# Mutating an antibody against a Flavobacteriaceae STAS/SEC14 domain-containing protein

The target was a STAS/SEC14 domain-containing protein from Flavobacteriaceae.

Target sequence: MPNKIEHTVYPEYIEITMYGTILPSVEKAEALQRWSKILDLCKKENRKKVLAVSHFEGVYQIDTSFNLVENAGKLGWDHSYKLALVVEDKERFLRLMFIETAMIQYGYEMKLFDKKRAAIKWLLE

Starting antibody Fv, numbered sequentially along each chain: VH: EVQLVQSGGGLVQPGRSLRLSCTASGFTFSFGAVSWVRQAPGKGLEWVGFIRNKANSYTTEYAASVKGRFTISRDDSKSIAYLQMNSLKTEDTAVYYCTRRRIFNLYWGQGTLVTVSS VL: DVVMTQSPLSLPVTPGEPASISCRSSQSLLLSNGFSLLDWYLQKPGQSPQLLIYLASHRASGVPDRFSGSGSGTDFTLKISRVEAEDVGVYYCMQTTRPLRYTFGPGTKVDIK

Modelled complex:
């Protein structure tokens, strides 16, 4: 499945939907590029509340997500952003719980969800 | 190899000033915050303060015991963090560590002894 | 601020015997996702602190499996199943619920008797 990012702008948040297949040899570079593009869209649309919905296929290495956490500042992600990440795949959800925790320890506002409705509710609180 | 190399300590009289330096290598310094932690002789570890990175507007916070006397700054072009210590008191005598978080691990400098004594 | 306490403060041990160190926090360290934001550090004589355990129970890379962490919320334990001579030093628990504003326990000095 080809990599694709779709977005919809709402009055209080931006919805980003991500599709793709995880390729271990390039997954770190692709993750950085993807989140750089997401942040550019957030800036263009002037939205700091982000609903990200992930429909990736395959299993990724946890160090890819840690690399993304380390590089959040380089991408321009700061403490004014609020991120709700929706992942329905159970295995990826459990791995991303470490990333959720790491983001919180870096002082970012992020929460992981397995359902979009709950994510939107939290994002708009 | 991730390294935090410290300098600038020494013996000073109460009321005087010192500046400590913390030079980073082996990682991209500008992507994260730097924290300072101190350890008085024979005592435990005490958080001193931090400075956030540029993406977080270089904001700072300090422990109540040093607020108003200590200032944390950084020069990202040189990969150096600084701890400016003014109006030093004898209770500021400690080994001072700079730290940088990488995921769940704090990386620590080697420590710099500051002795404040008449 | 979150206050951290440790027990005992001094722990003389015989090599080969187990050791257990308790840590308590004045506030819950539990996140909604079930992780507790409690780390354990070892400071060997003359050295900077080194991470042993993160998120209450996860061993850091390179840490021998004789070290284990347990507990949740406000009460935590570090266990060493069989103490070795190289395990001498001061063990600190540290909370990370305040981003970048760490609070340490008073330390437990483990020494060979």
């Amino acid at each position: 499945m080809p990599n694709k990012i779709e977005h919809t702008v709402y009055p209080e948040y931006i919805e980003i939907t991500m599709y793709g297949t995880i390729l271990p040899s390039v997954e770190k570079a692709e993750a950085l590029q993807r989140w750089s593009k997401i942040l550019d869209l957030c800036k263009k649309e002037n939205r700091k509340k982000v609903l990200a919905v992930s429909h990736f296929e395959g299993v990724y290495q946890i160090d890819t997500s840690f690399n993304l956490v380390e590089n959040a500042g380089k991408l321009g992600w700061d403490h004014s952003y609020k991120l709700a990440l929706v992942v329905e795949d159970k295995e990826r959800f459990l791995r991303l719980m470490f990333i959720e925790t790491a983001m919180i320890q870096y002082g970012y506002e992020m929460k992981l969800f397995d359902k979009k409705r709950a994510a939107i509710k939290w994002l708009l609180e | 190899e991730v390294q935090l190399v410290q300098s600038g300590g020494g013996l000073v009289q109460p009321g005087r000033s010192l500046r400590l330096s913390c030079t980073a290598s082996g990682f991209t310094f500008s992507f994260g915050a730097v924290s300072w932690v101190r350890q008085a002789p024979g005592k435990g570890l005490e958080w001193v303060g931090f400075i956030r990175n540029k993406a977080n507007s270089y904001t700072t916070e300090y422990a109540a015991s040093v607020k108003g006397r200590f200032t944390i700054s950084r020069d990202d072009s040189k990969s150096i963090a600084y701890l400016q210590m003014n109006s030093l008191k004898t209770e500021d005598t400690a080994v001072y560590y700079c730290t940088r978080r990488r995921i769940f691990n704090l990386y620590w400098g080697q420590g710099t002894l500051v002795t404040v004594s008449s | 601020d979150v206050v951290m306490t440790q027990s005992p403060l001094s722990l003389p041990v015989t090599p080969g015997e187990p050791a257990s160190i308790s840590c308590r926090s004045s506030q819950s360290l539990l996140l909604s996702n079930g992780f507790s934001l409690l780390d354990w550090y070892l400071q060997k004589p003359g050295q900077s602190p080194q991470l042993l355990i993160y998120l209450a129970s996860h061993r850091a890379s390179g840490v021998p499996d004789r070290f284990s962490g347990s507990g949740s919320g406000t009460d935590f334990t570090l266990k060493i199943s069989r103490v070795e001579a190289e395990d001498v030093g001061v063990y600190y628990c540290m909370q990370t619920t305040r981003p970048l504003r760490y609070t340490f326990g008073p330390g437990t000095k483990v020494d060979i008797k």

All structures and binding outcomes described here came from computation, and none was measured.

## Light-chain Phe35Gly

The first variant carried light-chain Phe35Gly, in CDR-L1, and was predicted to impair binding severely. In the starting design, the phenylalanine lay against Met97, Phe98 and Thr101, a largely nonpolar patch on a target helix. With glycine, the antibody could no longer be placed reliably on the target. Glycine has no side chain to cover such a patch and also loosens the backbone, and either effect could have contributed. The starting design remained the template, the sequence on which the next variant was built.

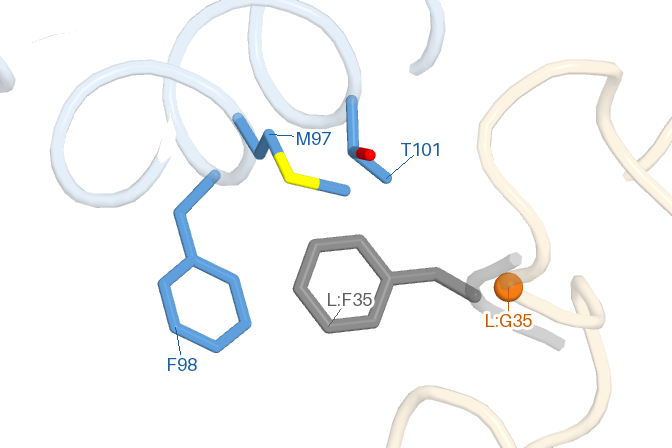
Light-chain Phe35Gly beside target Met97, Phe98 and Thr101, with the old side chain in gray, the new one in orange and target residues in blue. The close-ups each come from a single predicted structure, whose polar contacts are dashed; some don't hold up in repeat predictions, and the text doesn't count them.

## Heavy-chain Thr28Asp

With Thr28Asp in heavy-chain CDR-H1, the antibody outperformed the template in silico. Neither threonine nor aspartate made a lasting contact with the target, although nearby heavy-chain Phe31 gained one with target Gly73. The new negative charge may have complemented target Lys74 from a distance, or the loop may have settled a little differently, but the contacts did not establish a cause. This variant became the template.

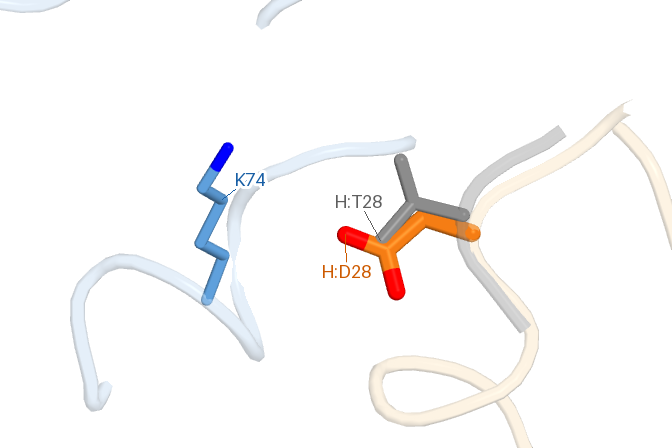
Heavy-chain Thr28Asp, shown with target Lys74.

## Light-chain Leu55Phe

Light-chain Leu55Phe, in CDR-L2, was expected to reduce affinity sharply. The leucine had rested against target Phe98 and Thr101, and the phenylalanine variant gave no dependable model of the complex. Both side chains are hydrophobic, so shape was the likelier problem: a broad, rigid ring may not have fitted where a smaller, branched side chain had. Leucine was retained.

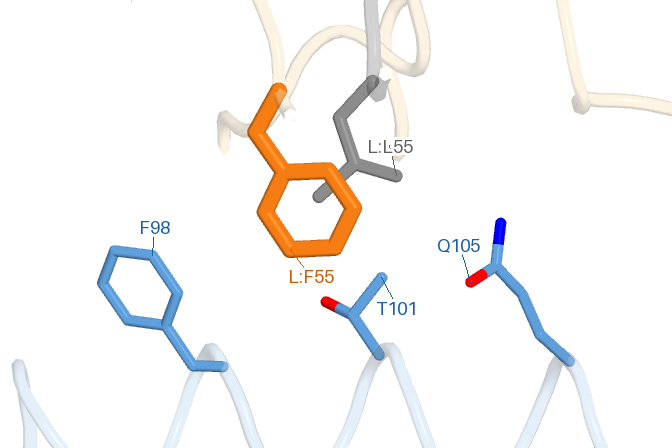
Light-chain Leu55Phe near target Phe98, Thr101 and Gln105.

## Light-chain Leu31Trp

The variant with Leu31Trp in light-chain CDR-L1 was expected to be a much weaker binder. Leucine had touched both Thr101 and Ile104 on the target, whereas tryptophan reached only Ile104. Light-chain Leu37 also lost contact with target Gln105. The bulky indole probably could not sit as close to the helix, so a larger side chain ended up with a poorer fit. The template was unchanged.

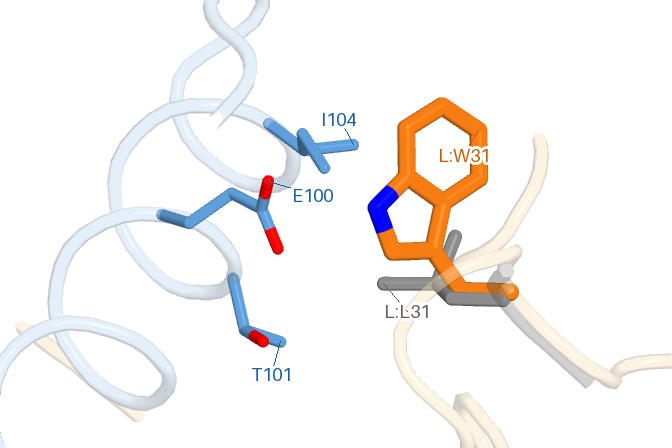
Light-chain Leu31Trp with target Glu100, Thr101 and Ile104.

## Heavy-chain Phe31Met

Heavy-chain Phe31Met, in CDR-H1, underperformed the template in silico. Methionine met the same target residues as phenylalanine, Gly73 and Lys74, so the contacts alone did not account for the drop. One plausible reading is that a flat ring covers the exposed helix surface at a glycine, and the aliphatic stem of a lysine, better than a flexible chain does. The mutation was not kept.

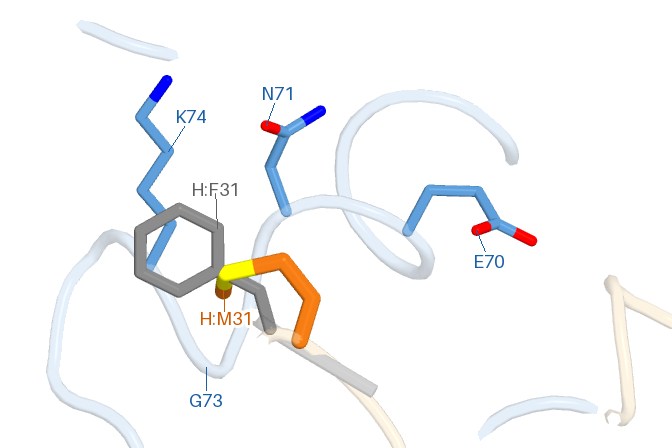
Heavy-chain Phe31Met alongside target Glu70, Asn71, Gly73 and Lys74.

## Heavy-chain Phe104Glu

A large loss of affinity was predicted for heavy-chain Phe104Glu, in CDR-H3. The phenylalanine had nestled among target Phe66, Phe98, Thr101 and Ala102, bridging helical segments at the hydrophobic center of the site. With glutamate, the binding arrangement became uncertain. Burying a carboxylate without a compensating partner is costly, and this mutation probably combined that penalty with the loss of aromatic packing. Phenylalanine stayed in the template.

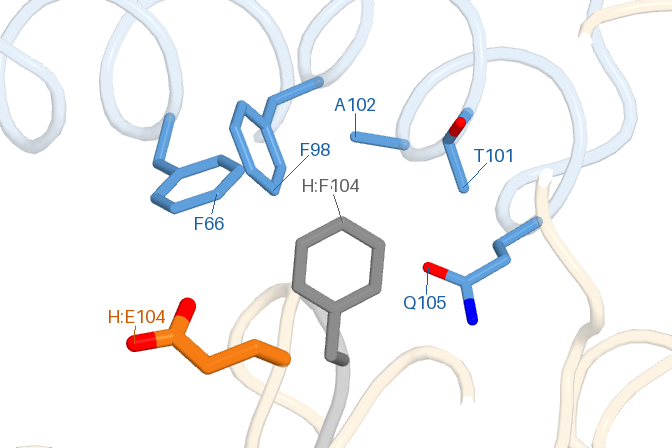
Heavy-chain Phe104Glu among target Phe66, Phe98, Thr101, Ala102 and Gln105.

## Light-chain Ser32Ile

Introducing Ser32Ile into light-chain CDR-L1 was predicted to impair binding greatly. The serine had only grazed Lys111, on a target strand, yet the isoleucine variant yielded no trustworthy complex. So slight a contact did not explain so large an effect. A bulky, beta-branched residue may have crowded the edge of the interface or distorted the loop, which also carried light-chain Leu31, Asn33 and Phe35 to the target. The variant was set aside.

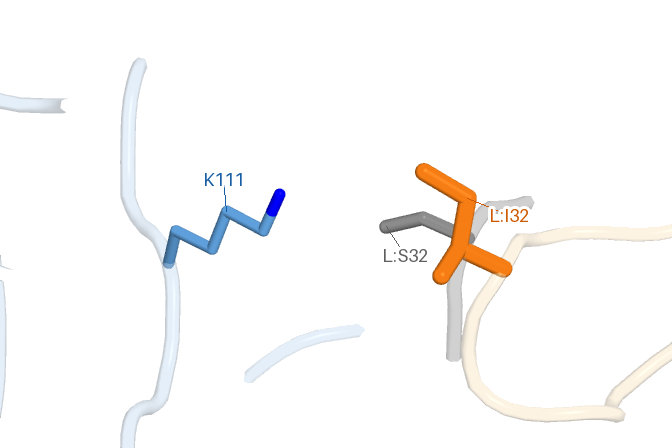
Light-chain Ser32Ile near target Lys111.

## Heavy-chain Phe31Tyr and Ala55Ile

Together, heavy-chain Phe31Tyr in CDR-H1 and Ala55Ile in CDR-H2 were expected to enhance affinity. Tyrosine preserved the aromatic ring and its contacts with target Gly73 and Lys74. In the template, Ala55 had touched Gly76 in a target loop, and isoleucine kept that contact while extending to Asp78. Elsewhere, light-chain Thr96 lost its close packing with target Gln105.

The isoleucine may have filled spare room along the loop, and the tyrosine hydroxyl may have suited a partly exposed position. Because neither mutation was tried alone, the gain could not be assigned to either. Both entered the template.

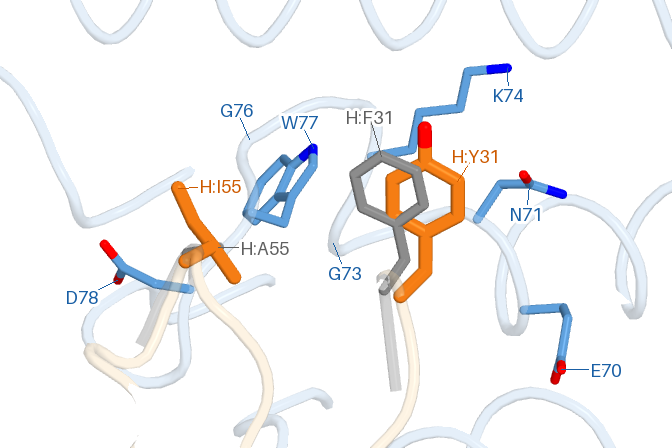
Heavy-chain Phe31Tyr and Ala55Ile with target Glu70, Asn71, Gly73, Lys74, Gly76, Trp77 and Asp78.

## Heavy-chain Arg101Gly

The heavy-chain Arg101Gly variant, altered in CDR-H3, underperformed by a wide margin in silico. Arginine had formed a hydrogen bond with target Gln105, lain along Gln105 and Tyr106, and made a backbone hydrogen bond to Tyr106. No reliable placement emerged with glycine. Glycine can still form backbone hydrogen bonds, so the likely causes were the missing side-chain bulk and a more flexible CDR-H3. The template kept its arginine.

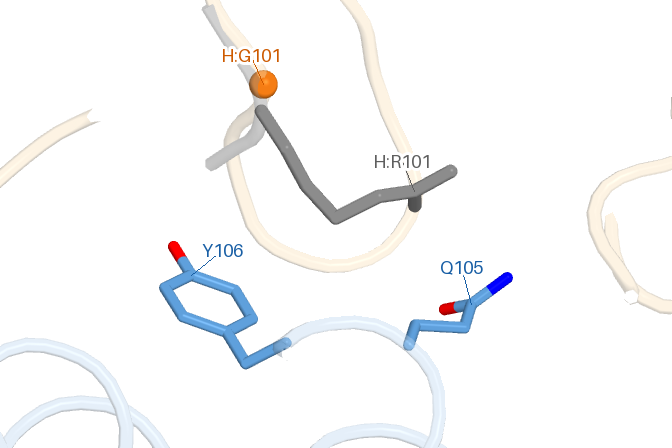
Heavy-chain Arg101Gly beside target Gln105 and Tyr106.

## Light-chain Leu100Phe

Light-chain Leu100Phe, in CDR-L3, produced what was expected to be a stronger binder. The leucine had made no consistent contact with the target, but phenylalanine reached His79, Tyr106 and Gly107. Heavy-chain Ile103 also gained packing against target Tyr106.

The ring appeared to occupy unused space next to aromatic target side chains. This offered a useful contrast with light-chain Leu55Phe: the same substitution was disfavored where leucine already fitted against the target, and favored where leucine fell short of it. The mutation was carried forward into the template.

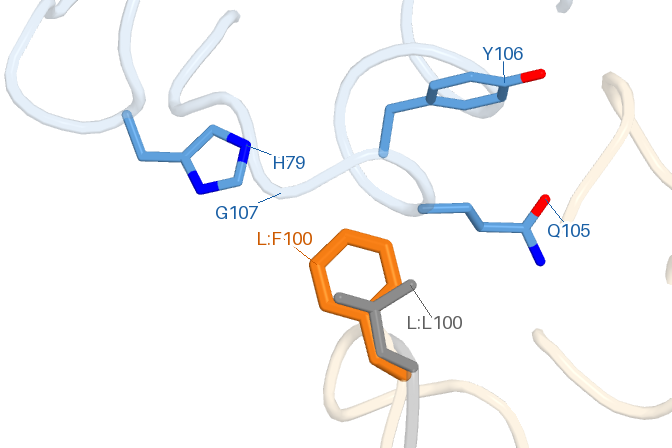
Light-chain Leu100Phe with target His79, Gln105, Tyr106 and Gly107.

## Light-chain Thr97Ile

Predicted binding was essentially unchanged by light-chain Thr97Ile, in CDR-L3. Neither residue engaged the target steadily, so the added hydrophobic surface presumably had nothing to cover. The contact between light-chain Leu37 and target Gln105 disappeared without evident cost, which suggested that its loss had not been the main problem with light-chain Leu31Trp. The template stayed as it was.

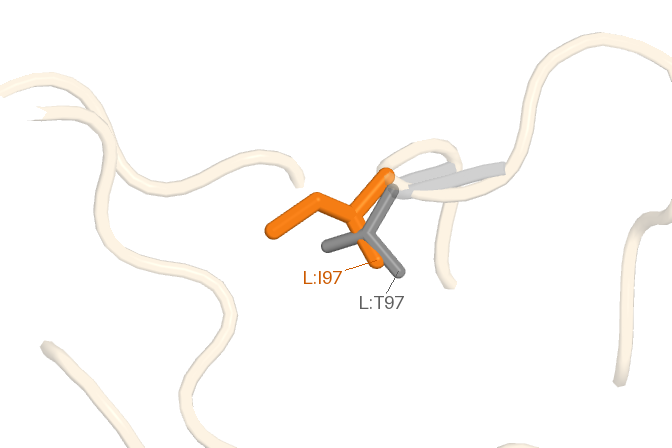
Light-chain Thr97Ile, with no target residue close enough to be drawn.

## Light-chain His58Tyr

The variant bearing His58Tyr in light-chain CDR-L2 performed about as well as the template in silico. Histidine and tyrosine each leaned on target Phe98, suggesting that either ring could serve there. Heavy-chain Arg101 lost its backbone hydrogen bond to target Tyr106, with no clear net effect on the outcome. Histidine was retained.

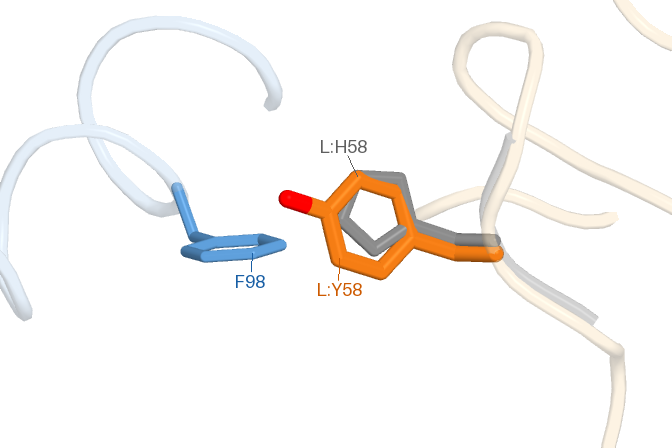
Light-chain His58Tyr next to target Phe98.

## Light-chain Phe35Met

Light-chain Phe35Met, in CDR-L1, was expected to leave affinity about the same. In the current template, phenylalanine contacted target Met97 and Phe98, and methionine covered these as well as Thr101. Taken with the glycine variant, this implied that the position needed nonpolar bulk but did not require an aromatic ring. The added contact brought no predicted advantage, and the mutation was not adopted.

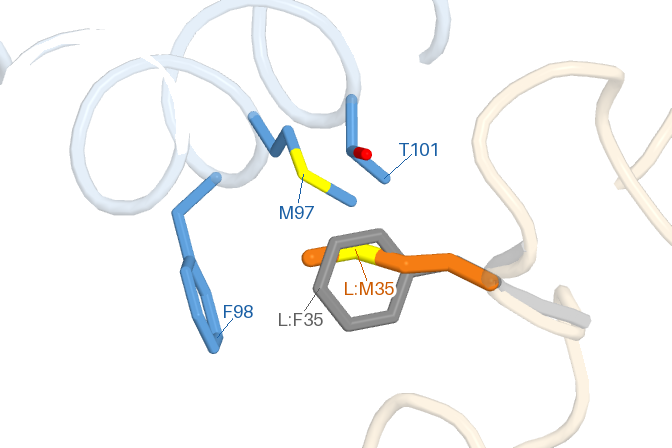
Light-chain Phe35Met against target Met97, Phe98 and Thr101.

## Light-chain Phe35Met and Arg98Lys

Combining light-chain Phe35Met with light-chain Arg98Lys, in CDR-L3, was predicted neither to improve nor to impair binding appreciably. Methionine again added target Thr101 to the Met97 and Phe98 contacts that phenylalanine had made. At light-chain position 98, neither arginine nor lysine had a persistent partner on the target. Since Phe35Met alone had also been neutral, this charge-preserving exchange appeared to matter little. Neither mutation was kept.

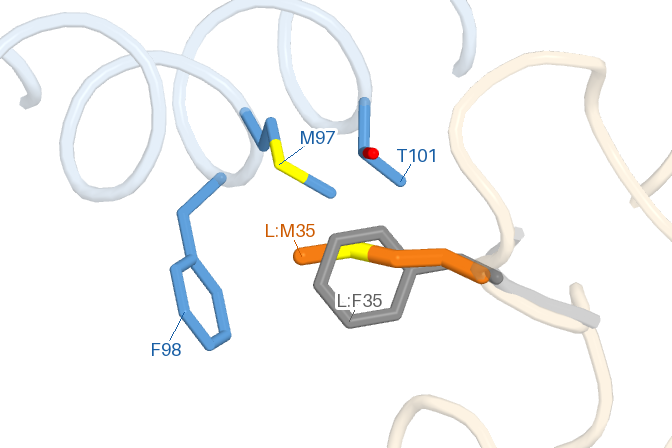
Light-chain Phe35Met in the double variant, with target Met97, Phe98 and Thr101.

## Heavy-chain Arg101Leu

With Arg101Leu in heavy-chain CDR-H3, the antibody matched the template in silico. Leucine gave up the hydrogen bond to target Gln105 but preserved the packing along Gln105 and Tyr106 and the backbone hydrogen bond to Tyr106. Heavy-chain Phe104 and light-chain Thr96 gained packing with Gln105, while light-chain Leu37 lost it.

Set beside the glycine variant, this suggested that arginine's charge was dispensable, provided that a substantial side chain covered the target and supported the loop. The template was left unchanged.

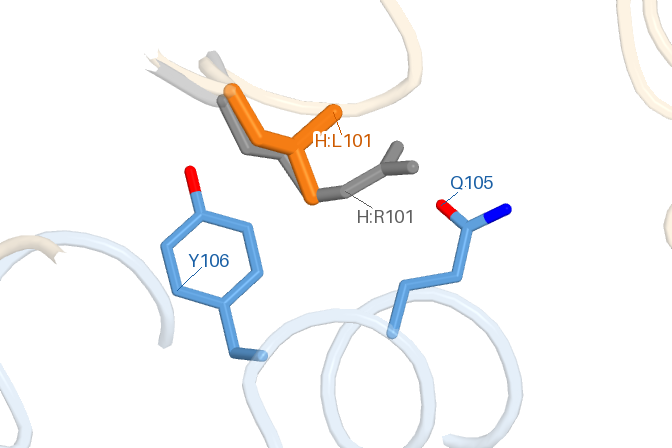
Heavy-chain Arg101Leu beside target Gln105 and Tyr106.

## The final design

The best design overall combined heavy-chain Thr28Asp, Phe31Tyr and Ala55Ile with light-chain Leu100Phe. It was expected to be a much stronger binder than the starting antibody, and its interface was modelled with confidence.

Final sequence: VH: EVQLVQSGGGLVQPGRSLRLSCTASGFDFSYGAVSWVRQAPGKGLEWVGFIRNKINSYTTEYAASVKGRFTISRDDSKSIAYLQMNSLKTEDTAVYYCTRRRIFNLYWGQGTLVTVSS VL: DVVMTQSPLSLPVTPGEPASISCRSSQSLLLSNGFSLLDWYLQKPGQSPQLLIYLASHRASGVPDRFSGSGSGTDFTLKISRVEAEDVGVYYCMQTTRPFRYTFGPGTKVDIK

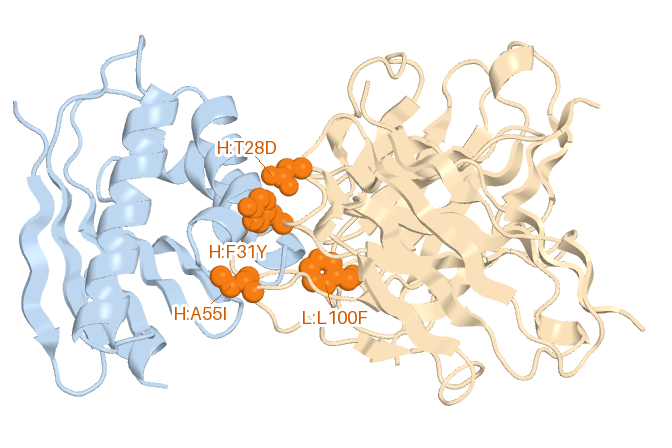
The whole final complex, with the target in pale blue, the antibody in pale orange and the side chains that differ from the start as orange spheres.

## What the predictions favored for this target

The predictions favored a closely fitted nonpolar core on the target's helices. Heavy-chain Phe104 supplied an aromatic ring to target Phe66, Phe98, Thr101 and Ala102, with heavy-chain Ile103 alongside. Around the same helical face, light-chain positions 31 and 55 did best with leucine, position 35 accepted phenylalanine or methionine, and position 58 accepted histidine or tyrosine. Heavy-chain position 101 needed a sizeable side chain against target Gln105 and Tyr106, and either arginine or leucine served.

Polar contacts surrounded this core in the final model, although the residues making them here were never mutated. Heavy-chain Arg100 and Arg102 formed salt bridges with target Glu70, and heavy-chain Arg52 and Asn56 formed hydrogen bonds with target His79. Light-chain Asn33 bonded to target Glu100 and Thr101, and light-chain Thr96 to target Gln105.

The predicted gains came from around the core. They favored phenylalanine at light-chain position 100, reaching target His79, Tyr106 and Gly107, and aspartate at heavy-chain position 28, which made no steady contact. They also favored the pairing of heavy-chain Tyr31, over target Gly73 and Lys74, with heavy-chain Ile55, against target Gly76 and Asp78.

The predictions argued against a negative charge at heavy-chain position 104, glycine at heavy-chain position 101 or light-chain position 35, and methionine in place of the ring at heavy-chain position 31. They also disfavored enlarging light-chain Leu31, Ser32 and Leu55 to tryptophan, isoleucine and phenylalanine, respectively.